# Nanobody mutations against a Micrococcales TIGR03083 family protein

Target, a TIGR03083 family protein from Micrococcales (possibly one domain of it): MRRAAEAVWQAVHSERRRLAADLSDLRDEQWRFPSLCRGWDVHDVLAHLVDTARTGRFAFVRDLLAARMDFDRANENGIAREKRQDPQDTINAFGEAANLTRTPPANLTTRLVEAIVHGEDIRRPLDIAGSYPEPAVVQALT

Starting nanobody (numbered sequentially, not by an antibody scheme): QVQLQESGGGLVQAGGSLRLSCAASGSLADYYLMGWYRQAPGKQREFVAISSDTRIAYAGSVKGRFTISRDNAKNTVYLQMNSLEPEDTAVYYCNVKDYYGSYWGQGTQVTVSA

Every structure and binding outcome here comes from computational prediction, and nothing has been measured.

## Design 1: R55N+K97R

In the starting nanobody, CDR2 residue R55 lies against the target's P34, W40 and D41, hydrogen-bonds to the G39 backbone, and forms salt bridges with D41 and D44. K97, in CDR3, rests on target R124 and P125 and pairs with D127.

Changing both is predicted to weaken binding sharply, so the start remains the working design. The variant has no reliably modelled position on the target. Asparagine gives up arginine's reach and charge, while R97 keeps the charge in a bulkier group. Either could be responsible.

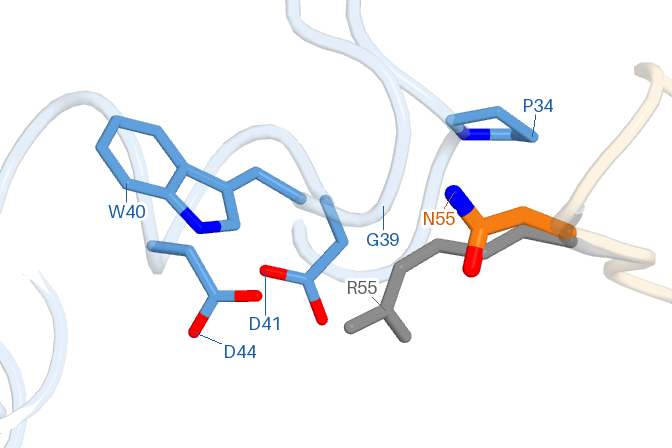
R55N, laid onto the earlier pose near target P34, G39, W40, D41 and D44, with the old side chain gray, the new one orange and target residues blue. The close-ups each come from a single predicted structure, whose polar contacts are dashed; only those that persist from model to model count as bonds in the text.

## Design 2: G101R

CDR3 residue G101 only grazes the target's R124. With arginine here, predicted binding is essentially unchanged, and the mutation is not kept. R101 also makes just marginal contact with R124, so the added side chain probably finds little to grip or collide with.

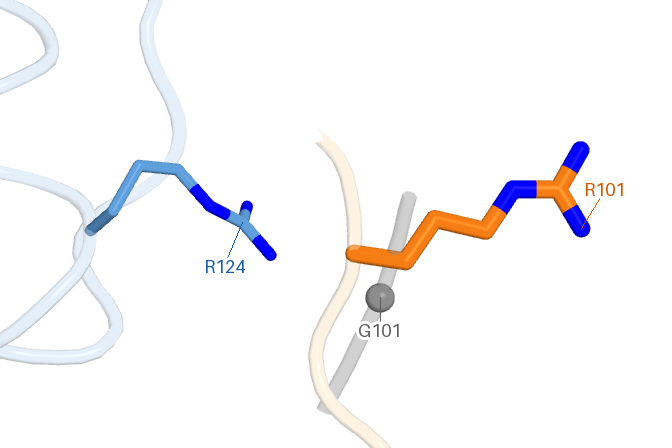
G101R beside target R124.

## Design 3: Y32F+R55K

Y32, in CDR1, leans on the target's L36, while R55 makes its salt bridges to target D41 and D44.

The pair is predicted to strengthen binding and becomes the working design. F32 keeps the L36 contact, for which a hydroxyl seems unnecessary. K55 lies along target P34, G39, W40 and D41, without arginine's salt bridges or backbone hydrogen bond. Those bonds appear dispensable, but the contacts don't explain the gain, and neither mutation can be credited alone.

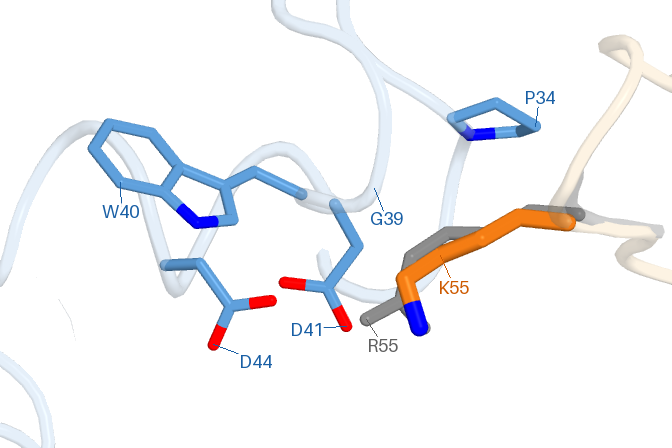
R55K with target P34, G39, W40, D41 and D44.

## Design 4: K55Q+G101D

K55 now covers the target's P34 and G39 to D41, and the backbone of G101 hydrogen-bonds to target R124.

Predicted binding becomes much weaker, and both mutations are dropped. No dependable complex emerges. Glutamine removes a positive charge near the target's aspartates, while aspartate at 101 adds a negative one and restricts the backbone more than glycine does. Either or both may matter.

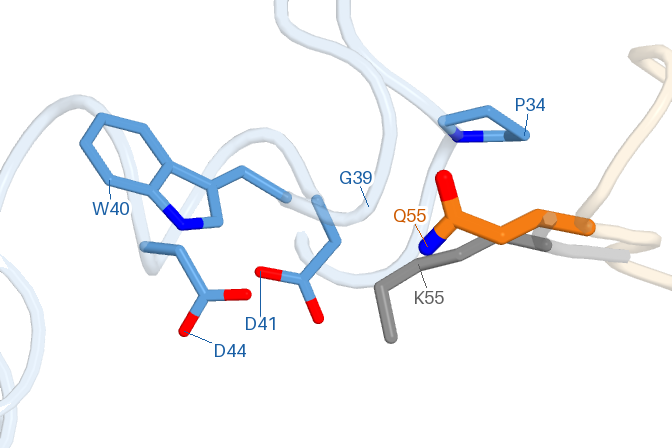
K55Q with target P34, G39, W40, D41 and D44.

## Design 5: Y100D

Y100, in CDR3, sits at the fringe of the interface, brushing the target's R124. Aspartate is predicted to weaken binding, so the working design keeps tyrosine.

One might expect D100 to pair with R124, but it stays just as peripheral and forms no salt bridge. The contacts offer no explanation for the loss.

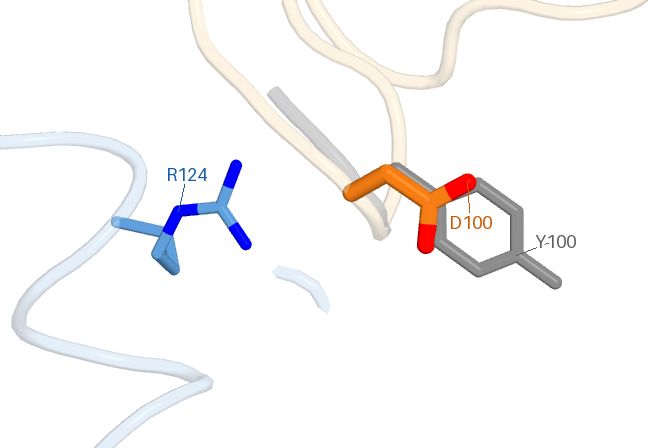
Y100D beside target R124.

## Design 6: K55Y

This mutation puts an aromatic ring in place of the lysine lying against target P34, G39, W40 and D41. It is predicted to strengthen binding, and the working design now carries Y32F+R55Y relative to the start.

The nanobody shifts on the target. Y55 settles against target R32 and F33 and hydrogen-bonds to the E29 backbone, while the binder's F32 picks up target P34. In exchange, binder D53 loses its salt bridge to R38, A57 leaves F33, and D98 loses its backbone hydrogen bond to R124. The ring probably suits this neighboring patch, showing that position 55 need not be charged.

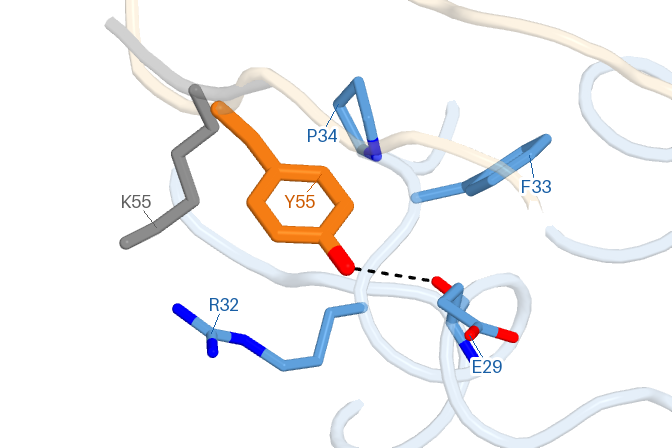
K55Y, with the old binder laid onto the new pose, near target E29, R32, F33 and P34.

## Design 7: S102A

In the current pose, CDR3 residue S102 hydrogen-bonds to the target's D127. Swapping it for alanine is predicted to weaken binding severely, and serine stays.

The model no longer places the nanobody with any certainty. Since only a hydroxyl is removed, its bond to D127 is probably important in this pose, although it may also support the CDR3 loop.

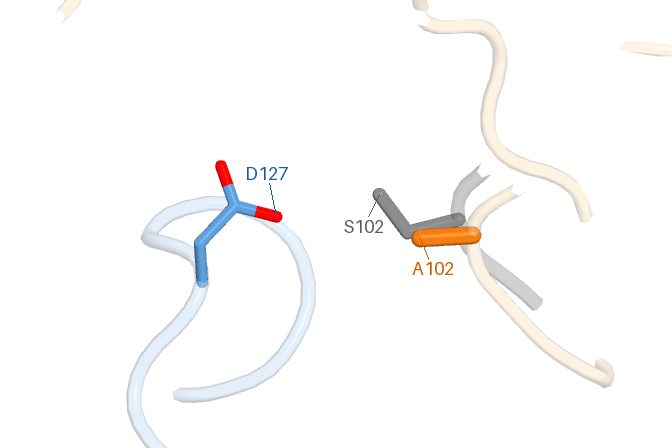
S102A beside target D127.

## Design 8: Y58R+Y99E

Y58, in CDR2, makes only glancing contact with the target's E29. Y99, in CDR3, rests against target L36, and its backbone hydrogen-bonds to R124.

A large weakening of binding is predicted, leaving the working design as it was. There is no trustworthy pose to inspect. Trading an aromatic ring for a carboxylate beside hydrophobic L36 is a plausible cause, but Y58R could contribute too.

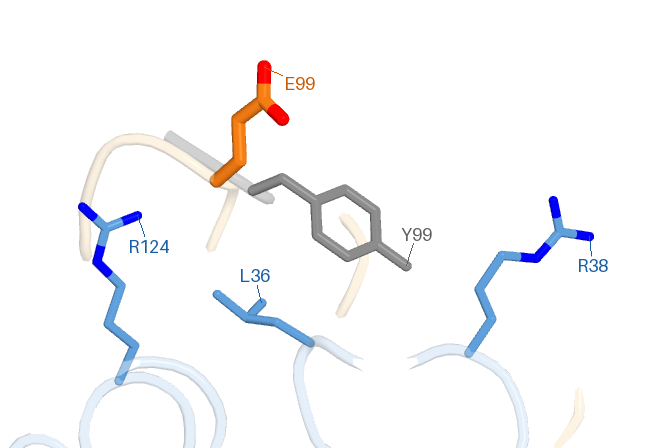
Y99E with target L36, R38 and R124.

## Design 9: K97E

K97 still lies across the target's R124 and P125 and forms its salt bridge with D127. Reversing the charge is predicted to weaken binding greatly, so lysine is retained.

The variant finds no convincing placement. Glutamate would replace attraction to D127 with repulsion, which is the likely reason. As a single mutation, this is direct evidence that position 97 matters to the prediction.

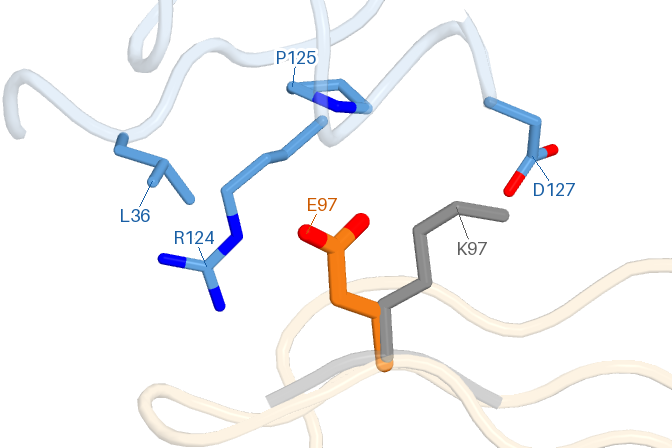
K97E, laid onto the earlier pose, near target L36, R124, P125 and D127.

## Design 10: Y55S+Y58E+K97R

Y55 contacts target R32, F33 and the E29 backbone, Y58 skims E29, and K97 pairs with D127.

Together, these mutations are predicted to make binding far weaker, and none is carried forward. The complex is too uncertain to read contacts from. Serine cannot cover the surface that tyrosine did, E58 may repel target E29, and R97 may fit less well than lysine. Both designs containing K97R fare badly, but both also shorten residue 55, so the blame cannot be assigned.

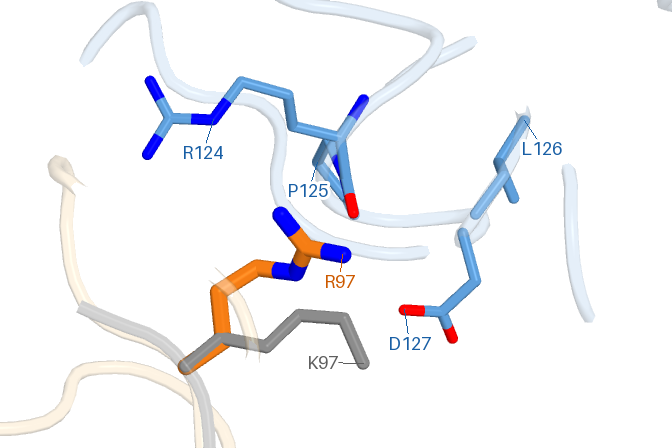
K97R, laid onto the earlier pose, near target R124, P125, L126 and D127.

## Design 11: A29P+Y55K+Y100D

A29, in CDR1, has no consistent contact with the target. Y55 sits by target E29, R32 and F33, and Y100 is at the edge of R124.

This combination is predicted to strengthen binding substantially and becomes the working design.

The pose shifts again. K55 returns to target P34, G39, W40 and D41, while D100 stays peripheral and P29 makes no steady contact. The notable gains are in CDR1: D30 forms a salt bridge with target R38, and Y31 meets L36 and hydrogen-bonds to the S35 backbone. Meanwhile, binder F32 leaves P34 and L36, and framework residue F47 leaves E29.

Design 5 makes a useful comparison, because it also has F32, K55 and D100 and differs only in lacking the proline. That points to A29P as the source of the gain in this background. Proline restricts the backbone, so it may hold CDR1 in a shape that presents D30 and Y31 to the target. Whether D100 helps alongside it is untested.

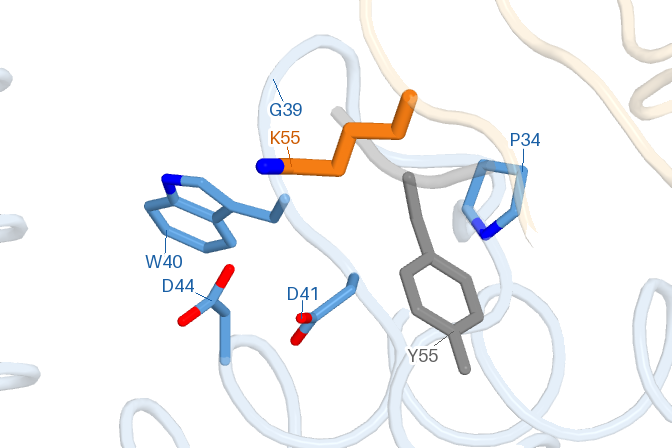
Y55K, with the old binder laid onto the new pose, near target P34, G39, W40, D41 and D44.

## Design 12: D98S

CDR3 residue D98 hydrogen-bonds to the target's R124 through its backbone. Serine makes no appreciable difference to predicted binding, and the working design keeps D98.

S98 preserves the bond, which presumably explains the tolerance, since a backbone interaction needs no particular side chain. Binder K55 also loses contact with target G39 and D41, at no evident cost.

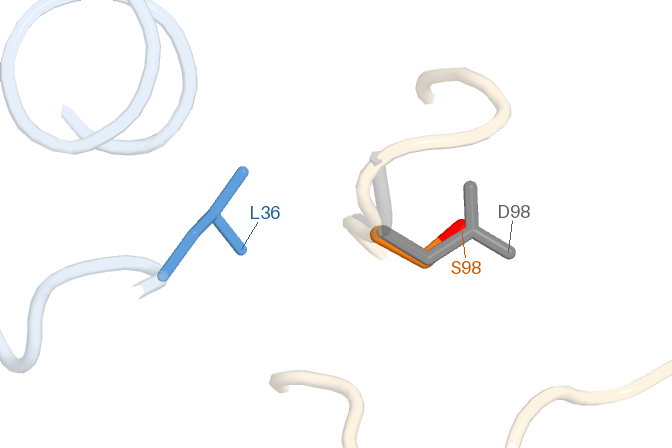
D98S near target L36.

## Design 13: Y31F+A57L+G101Y

Y31 spans target L36, C37 and R38 and hydrogen-bonds to the S35 backbone. A57, in CDR2, touches target F33, and G101 is in slight contact with R124.

Binding is predicted to weaken, so all three are set aside. F31 keeps the ring contacts but loses the hydrogen bond, L57 reaches target R32 as well as F33, and Y101 remains marginal. Elsewhere, binder D53 gains packing against R38 and D100 a backbone hydrogen bond to R124, but Y37 loses its bond to D127 and S52 its contact with P34. The lost hydrogen bonds may outweigh the additions, though no single mutation can be blamed.

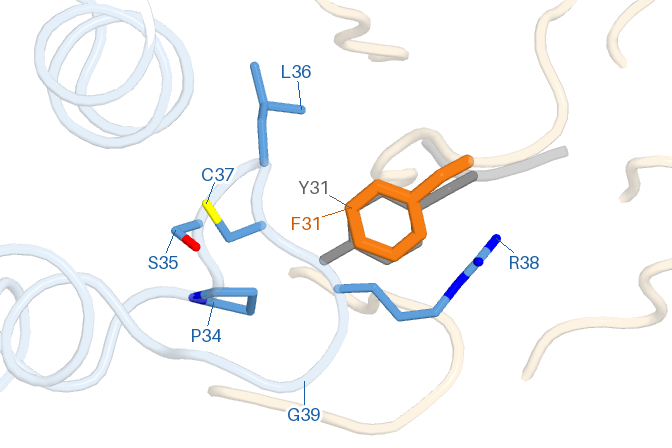
Y31F along the target loop from P34 to G39.

## Design 14: Y31Q

Here Y31 alone is changed, the residue that covers target L36 to R38 and bonds to the S35 backbone. The prediction is for weaker binding, and tyrosine stays.

Q31 touches only R38. Binder D30 also loses its salt bridge to R38 and K55 its contact with D41, while Y99 gains target E120. Glutamine can form hydrogen bonds, but it probably lacks the reach and flat surface that let tyrosine fit this loop.

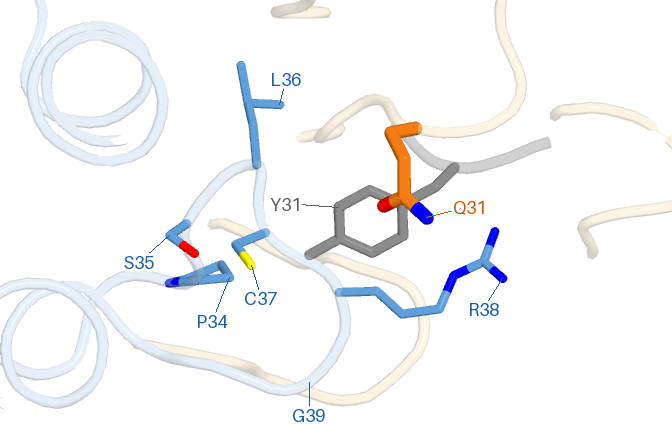
Y31Q along the target loop from P34 to G39.

## Design 15: D30N

D30 holds the target's R38 through both a salt bridge and a backbone hydrogen bond. Neutralizing it leaves predicted binding about level, and the mutation is not adopted.

N30 loses the salt bridge but keeps the backbone bond. This suggests that the placement of CDR1 matters more than the charge at position 30.

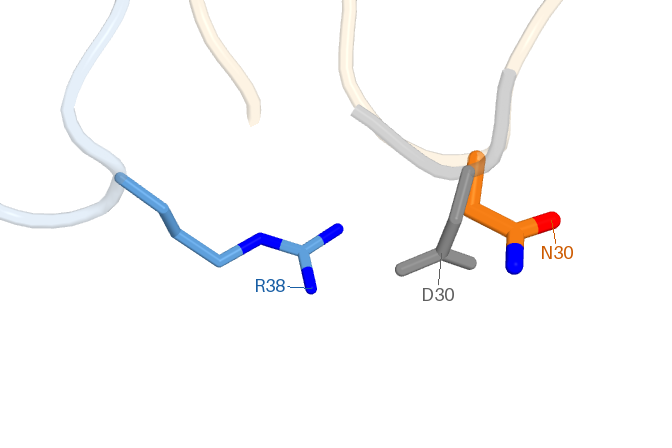
D30N beside target R38.

## What this target wants from a binder

The best overall is design 11, which carries A29P+Y32F+R55K+Y100D. It has a confidently modelled interface and is predicted to bind much more strongly than the start.

Final nanobody: QVQLQESGGGLVQAGGSLRLSCAASGSLPDYFLMGWYRQAPGKQREFVAISSDTKIAYAGSVKGRFTISRDNAKNTVYLQMNSLEPEDTAVYYCNVKDYDGSYWGQGTQVTVSA

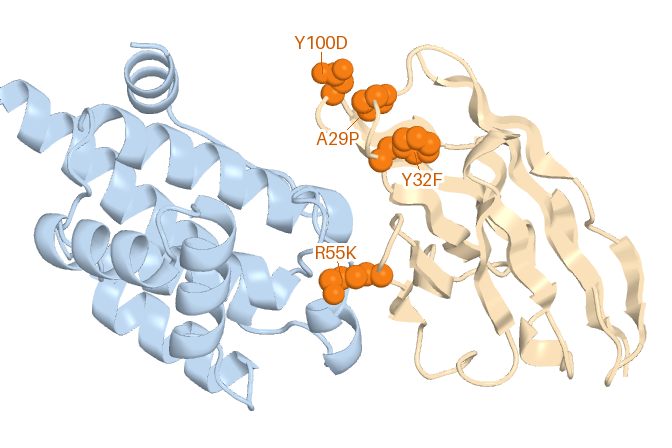
The final complex, with the target pale blue, the binder pale orange and side chains that differ from the start as orange spheres.

The predictions favor a binder that grips two regions: the target loop from F33 to D41, and the patch around R124, P125 and D127.

At the loop, they favor tyrosine at binder position 31, offering both a ring and a hydroxyl, with proline at 29 probably shaping CDR1. Binder L33, F47, I50 and A57 supply nonpolar contacts across target F33 to L36, and D53 pairs with R38, although none of these is tested alone. Position 55 accepts a long or aromatic side chain: lysine in the final pose, or tyrosine in a shifted one.

At the second patch, the predictions favor lysine at 97 facing target D127, which also accepts a hydrogen bond from binder Y37. Y99 is worth keeping, as it links target L36 with D121 and R124. So is S102, whose hydroxyl matters at least in the Y55 pose.

The clearest things to avoid are a negative charge at 97, alanine at 102 and glutamine at 31. Smaller polar residues at 55, arginine at 97 and glutamate at 99 are suspect, but appear only in combinations. There is more freedom at 30 and 98, where backbone bonds survive the substitutions tried, and a salt bridge alone is no guarantee of stronger predicted binding.